# Designing a minibinder for an IPExxxVDY family protein

The target is an IPExxxVDY family protein from Flavobacteriia.

Target sequence: MQLLTFDFEDDYSLIGIHSTEEDYKLAYLLNKHLKTKFNRCKQHLDFKNSNAEFPLFEYKDEHNFMNYYLINNKHIQYVNSNEMGGLFGGNYSTTSYLIPEKKNVDFFLKIEGGDHENYIQKTINNLKKINQIITSYSIELNTLKTKDHLIF

Starting binder: MRYKSREEKAEEAEEKLEELKEEFGAENPQEVYRALLREGIAIGRAMRANPEKSEEYRAQLFEIVNLARMLKGFGVEKTEEYYEFMAFIRSN

Predicted starting complex, target first:
């Protein structure tokens, strides 16, 4: 019996972003101000046994050999009682979080490949130039309980 | 569906490893790692010698960076090839 065949390493950097903008507008602002080329991924992050979907955008930085992902932390679902078989009358909404222990984070920026650790502060400094970003900061991965949700 | 469980990612990595073993004629992840990085070093030298084709070579180097990162999951040890390759990647 094999004990271990593949062991994941946390070989990426993570930045939390607070912004009230919609994801597509934030991606546009990143592309405009930081000269990135974020494009919406065709498929959202989703999970078995959950209706929650988390959109993301990808930027492949071939010059620095890094991948960037802008990832929604929130999914808001609006439900009509007829669609749910009548458990709750009327319309209501629920909010799901990709990383529930970080509810104050609106978007994650995941940076992997290359020399990603050395780009964290530069990236945060560049994010501060965008007025629509309220704040941004580096997230220590060892403080996350649900970081497996960032495997894709 | 974009999310992949840890098991699904491991299976993808194992399938890619087997492809690389066949490509390089290697028998284990460590041999693949060394061979892949040697290829990366050669491509880096070609890029320096042909700066007008830099974008083509960067795309190939990027693929090698991604594959090398995947191979870390199989417990490969860093070798002289790794340090030489990463020095090039960082100085770029």

All structures and binding effects here are computed predictions; none has been measured.

## Helix 3 and the target's F65 region

The first mutant combines R2E and F62M. Binder R2, in the N-terminal loop, touches target L45 and F152, while F62 in helix 3 lies against target K60, E62, F65, M66 and N67. Is the binder likely to become stickier?

No, likely less sticky. The new glutamate sits near the like charge of target D46, and methionine loses the K60 and E62 contacts. Either repulsion or reduced packing could be responsible.

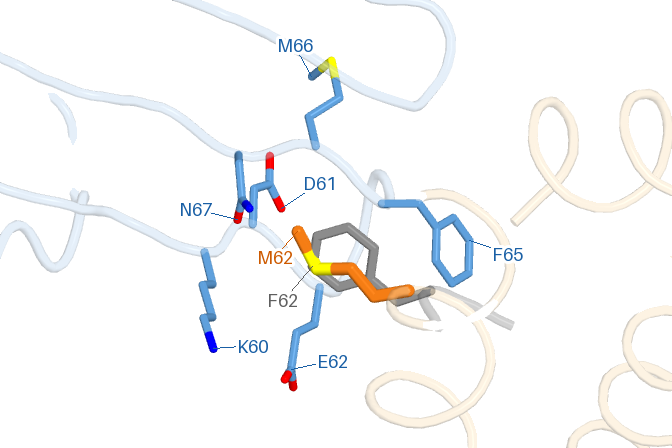
F62M beside target K60, E62, F65, M66 and N67, with the old side chain gray, the new one orange and target residues blue. In every panel, a dashed line is a polar contact in that particular model; the text follows the consensus of the predictions, so the two can differ.

Binder R58, in helix 3, touches target H63 and F65 and hydrogen-bonds to the H63 backbone. Is the R58S variant predicted to be the better binder?

No, predicted comparable. Serine only grazes target E62 and F65, while binder R69 gains a salt bridge to target D11. The arginine's contacts seem dispensable or compensated, and the starting design stays.

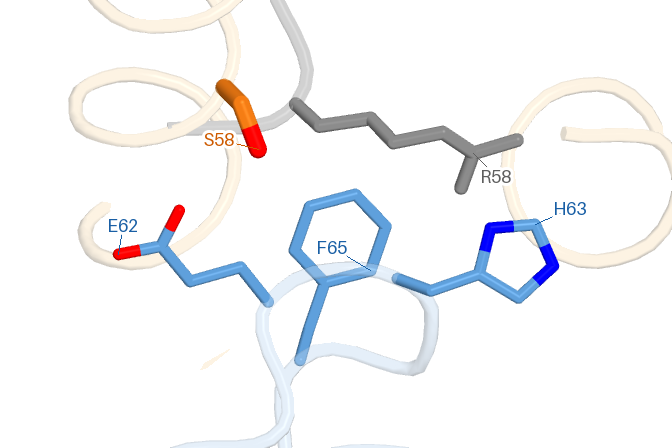
R58S near target E62, H63 and F65.

E8L changes a helix 1 residue with no lasting target contact, and F62W enlarges the ring lying against target F65 and its neighbors. Does the pair hurt or help predicted binding?

It hurts. Tryptophan reaches target D61 but loses K60, and binder R58 stops packing against target H63. The larger ring may fit awkwardly, though E8L could also contribute.

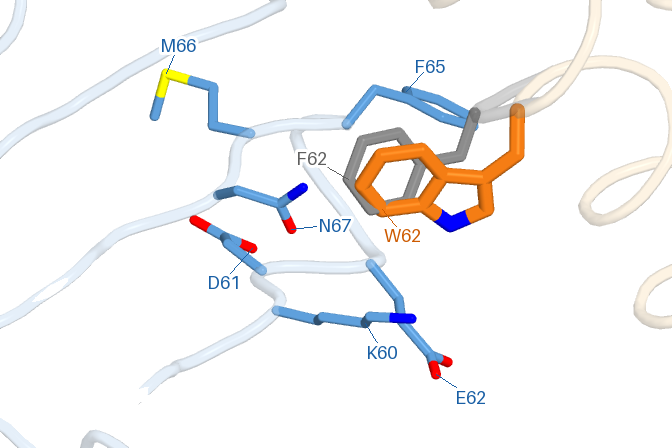
F62W among target K60, D61, E62, F65, M66 and N67.

## The N-terminal loop and helix 1

Binder R6, in helix 1, touches target F8 and I151 and forms a salt bridge with D148. Binder A59, in helix 3, has no stable contact. Is predicted binding impaired by R6G with A59Q?

Yes, impaired. Glycine barely reaches target F8, and glutamine only brushes target E62. Losing arginine's packing and charge is a plausible cause, and glycine also tends to weaken helices.

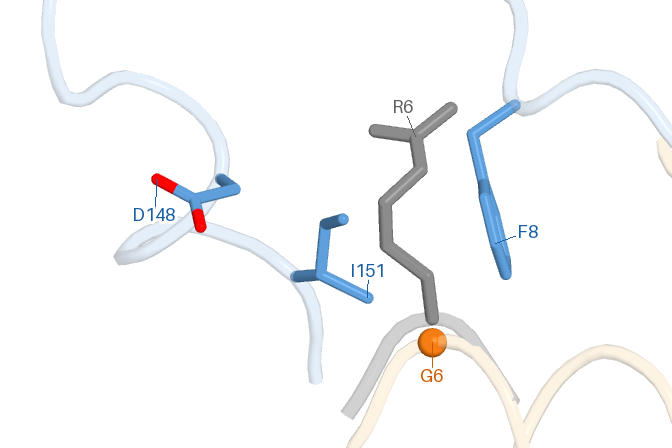
R6G near target F8, D148 and I151.

Binder Y3, in the loop, touches target F47, and K9 in helix 1 touches target F8 and I151. Do Y3F and K9L together improve predicted binding?

Yes. F3 settles against target Q43, H44, L45, L56 and F152, while L9 meets F8 and F152. Binder R2 also gains a salt bridge to target D46. Removing a hydroxyl and a charge probably suits this largely hydrophobic patch, though their shares cannot be separated. Both mutations are carried forward.

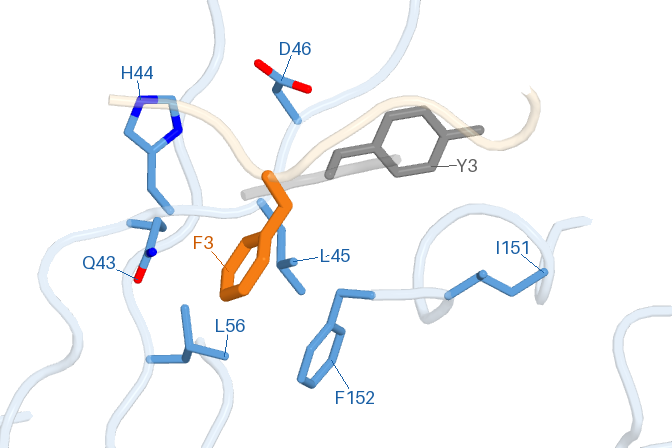
Y3F with target Q43, H44, L45, L56 and F152.

Binder R6 still touches target F8 and I151 and pairs with D148, and F74 in helix 3 rests on target F6. Are R6M and F74T likely to make the binder stickier than the best design so far?

No, likely less sticky. Methionine only grazes target D148 and I151, and threonine barely reaches target L4. The binder shifts, and its M1 loses hydrogen bonds to target H44. The salt bridge, the aromatic contact or both may help hold it in place.

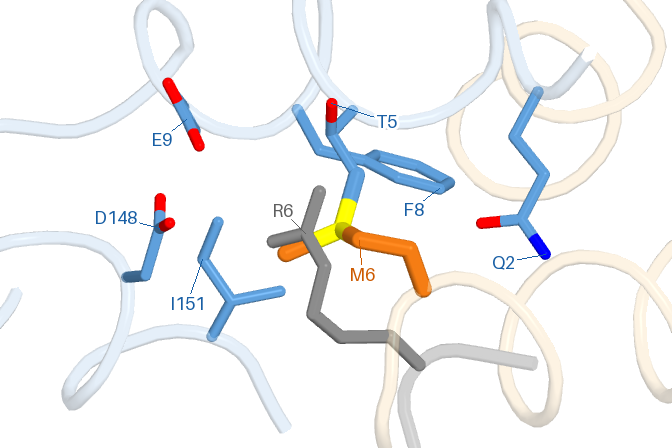
R6M near target F8, D148 and I151.

## Helices 3 and 4 and the target's F6

Binder F62 now touches target E62, F65 and M66, while R90 in helix 4 forms a salt bridge with target D115. Is the F62W, R90L variant predicted to be the better binder?

No, predicted far worse. Leucine touches D115 but cannot pair with its charge. Tryptophan hydrogen-bonds to the target E62 backbone, yet binder R58 loses its packing on target H63 and F65. Both tryptophan mutants disturb R58, which suggests crowding, and the lost salt bridge may add to the cost.

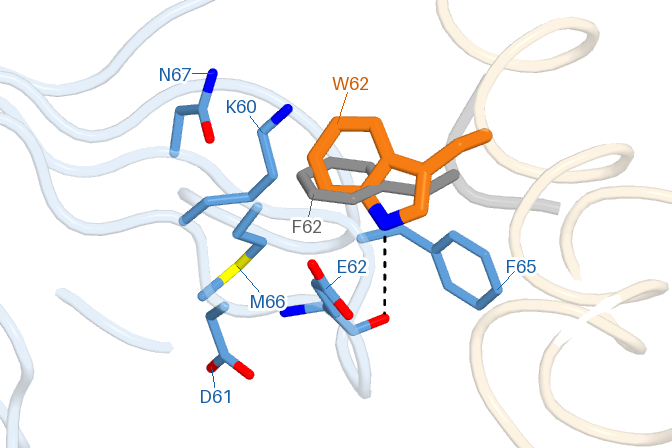
F62W beside target K60, E62, F65 and M66.

Binder A10, in helix 1, rests against target F6, and Y33 in helix 2 has no lasting contact. Do A10K and Y33F hurt or help predicted binding?

Neither. Lysine still touches target F6, perhaps through its hydrocarbon stem, and F33 stays uninvolved. Neither mutation is kept.

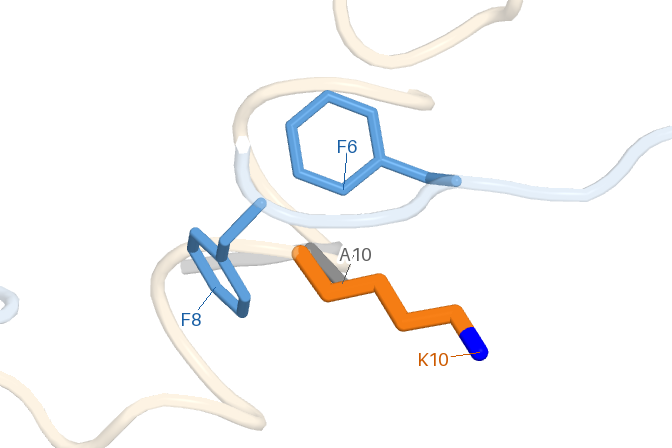
A10K near target F6 and F8.

F62Y adds a hydroxyl to the binder ring that touches target E62, F65 and M66. Is predicted binding impaired?

Not at all; it is enhanced. Tyrosine lies against target K60, D61, E62, F65 and N67 and hydrogen-bonds to N67. Binder N66 also bonds to target N67, and binder E55 to target H63. Tyrosine seems to offer a polar tip without tryptophan's bulk. This single mutation joins the best design so far.

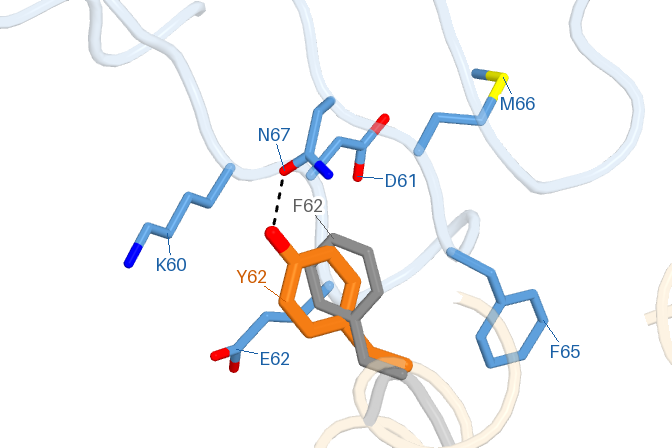
F62Y among target K60, D61, E62, F65 and N67.

## The target's N-terminal segment and H44 loop

Binder L9 nestles against target F8, I151 and F152, while G73 in helix 3 shares a backbone hydrogen bond with target D7. Do L9E and G73D improve predicted binding?

No, they make it far worse. Both positions lose steady contact, the binder shifts, and its M1 lets go of target H44. New salt bridges from binder K72 and K78 to target E9 do not compensate. Carboxylates probably suit neither a hydrophobic patch nor a close approach to an aspartate.

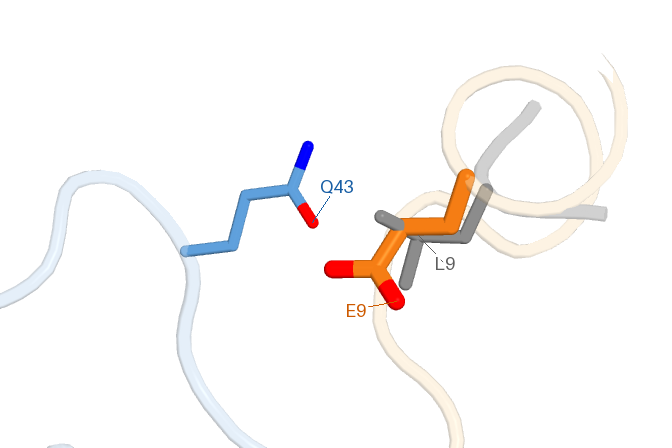
L9E with target Q43, the old binder laid onto the new pose.

Binder R2 touches target H44 and forms a salt bridge with D46. Is R2N likely to make the binder stickier?

No, likely unchanged. Asparagine hydrogen-bonds to both target residues, apparently making up for the salt bridge. Arginine is retained.

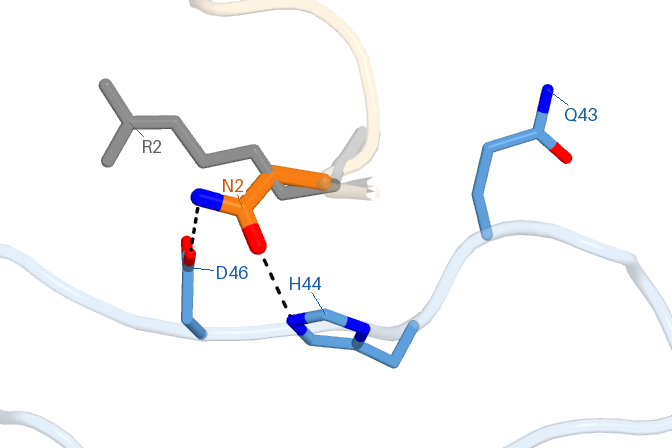
R2N beside target Q43, H44 and D46.

Binder E14, in helix 1, only brushes target L4. Is the E14Q variant predicted to be the better binder?

No, predicted comparable. Glutamine touches target L3 and hydrogen-bonds to the L4 backbone. Contacts so near the target's chain end may be worth little, and glutamate stays.

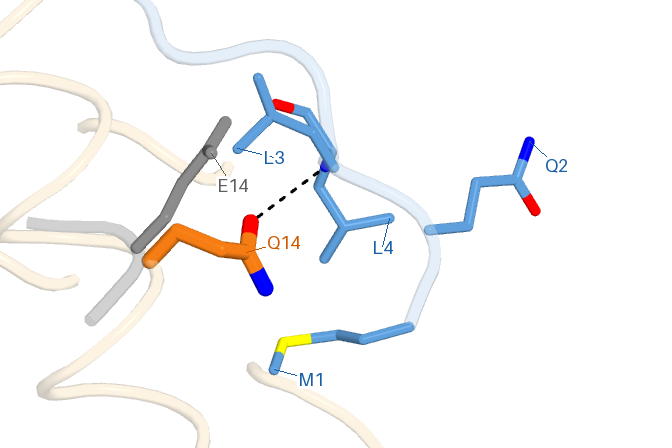
E14Q near target L3 and L4.

Binder F3 sits among target C41, Q43, H44, L45, L56 and F152, with a backbone hydrogen bond to H44, while binder E14 still grazes target L4. Do F3E and E14D hurt or help predicted binding?

They hurt. E3 leaves that site for target K48, and D14 barely reaches target Q2 and L4. Binder R6 also loses its salt bridge to target D148. Exchanging a well-packed ring for a charge is the likelier cause.

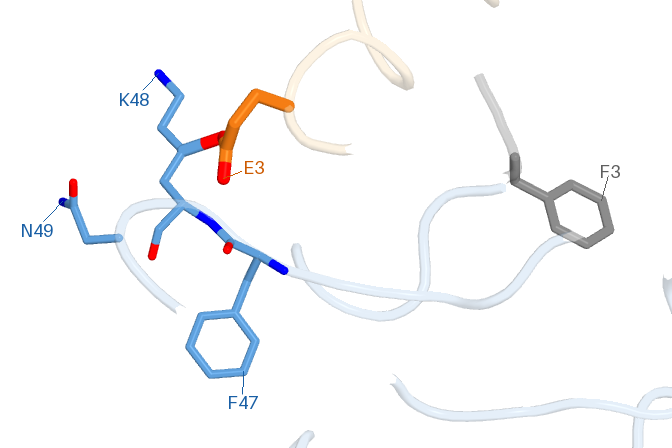
F3E near target F47, K48 and N49, the old binder laid onto the new pose.

Binder L9 touches target F8, I151 and F152, and L17, further along helix 1, only brushes target L4. Is predicted binding impaired by L9Q with L17A?

Yes, impaired. Glutamine keeps leucine's partners and even hydrogen-bonds to the I151 backbone, but A17 has no stable contact and binder F3 loses packing on target C41 and H44. Burying a polar amide may be costly, or the smaller alanine may loosen the binder's fold.

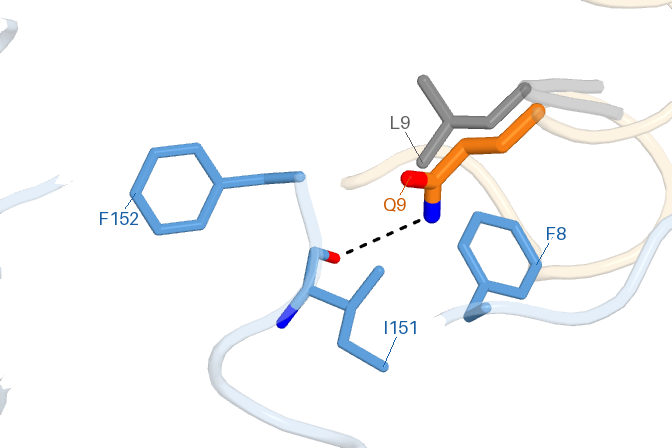
L9Q against target F8, I151 and F152.

Binder M1 touches target K42 and Q43 and hydrogen-bonds through its backbone to H44. Binder K72, in helix 3, forms a salt bridge with target D11. Do M1G and K72R improve predicted binding?

Yes. Glycine keeps the H44 bonds, so methionine's side chain appears unnecessary. Arginine lies against target E9 and pairs with it instead of D11, perhaps a better match for its broad charged tip. Either mutation could drive the gain, and both are carried forward.

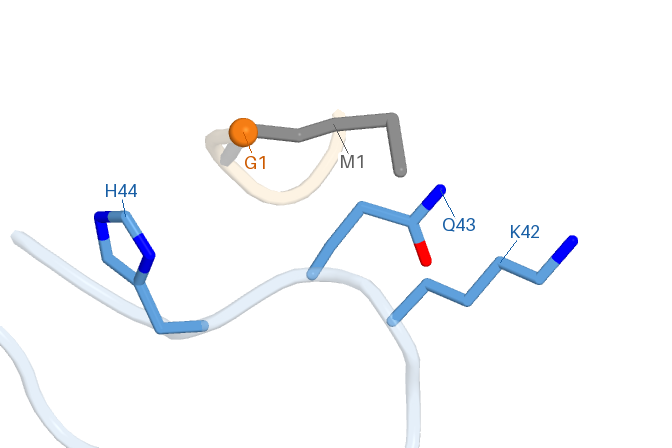
M1G beside target K42, Q43 and H44.

## The interface margins

Binder E14 now touches target L3, and V32 in helix 2 has no lasting contact. Are E14L and V32A likely to make the binder stickier?

No, likely unchanged. Leucine rests against target L4, while A32 stays uninvolved. This edge seems to reward a hydrophobic residue no more than a polar one, and neither mutation is kept.

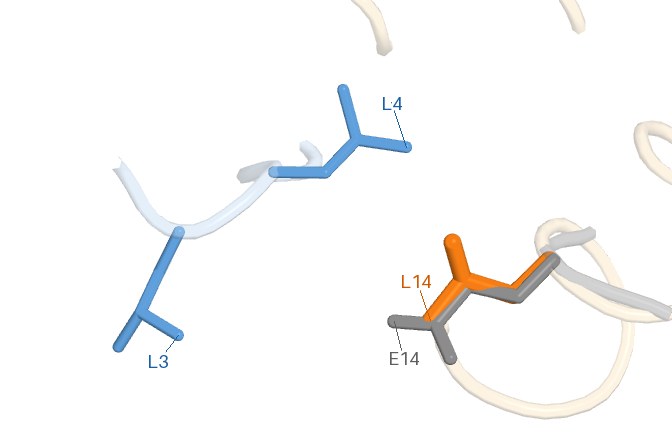
E14L near target L3 and L4.

In helix 4, binder M86 barely reaches target G114, and A87 has no stable contact. Is the M86L, A87E variant predicted to be the better binder?

No, predicted worse. Neither new residue makes steady contact with the target. So small a change in contacts does not explain the result, and the pair is dropped.

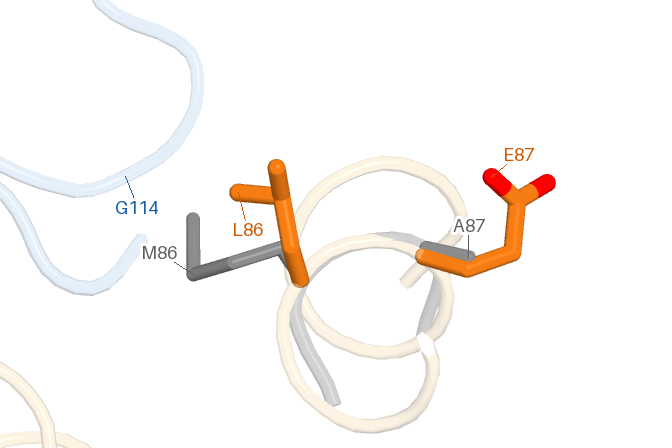
M86L and A87E near target G114.

## What this target wants

The best design overall carries M1G, Y3F, K9L, F62Y and K72R. It is predicted to bind far better than the start, with a confidently modelled interface.

Final binder: GRFKSREELAEEAEEKLEELKEEFGAENPQEVYRALLREGIAIGRAMRANPEKSEEYRAQLYEIVNLARMLRGFGVEKTEEYYEFMAFIRSN

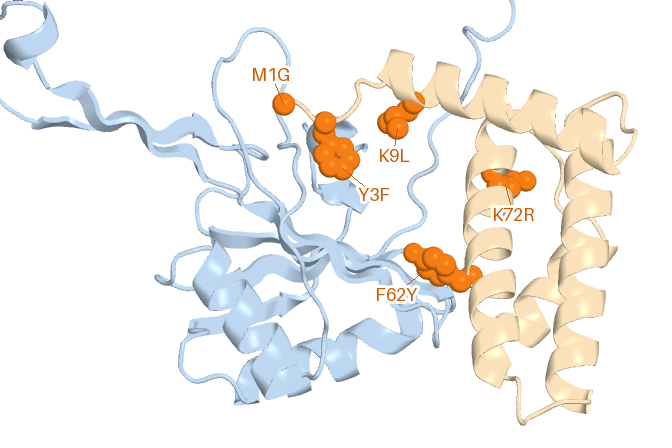
The whole final complex, with the target pale blue, the binder pale orange and side chains that differ from the start as orange spheres.

The predictions favor hydrophobic side chains at binder positions 3 and 9: phenylalanine against target L45, L56 and F152, and leucine against target F8 and F152. At position 62 they favor tyrosine, which packs on target F65 and hydrogen-bonds to N67. This is the only gain traced to a single mutation.

Around these anchors, the favored design pairs binder R6, R69, R72 and R90 with target D148, E112, E9 and D115, respectively. Binder G1 and G73 make backbone bonds to target H44 and D7, and binder F74 rests on target F6. Positions 10, 14 and 58 appear tolerant, and position 2 accepts arginine or asparagine.

The predictions argue against acidic residues at binder positions 2, 3, 9 and 73, glutamine at 9, methionine or tryptophan at 62, and giving up R6, F74 or R90. Each of these was tested alongside another mutation, so the individual warnings remain inferences.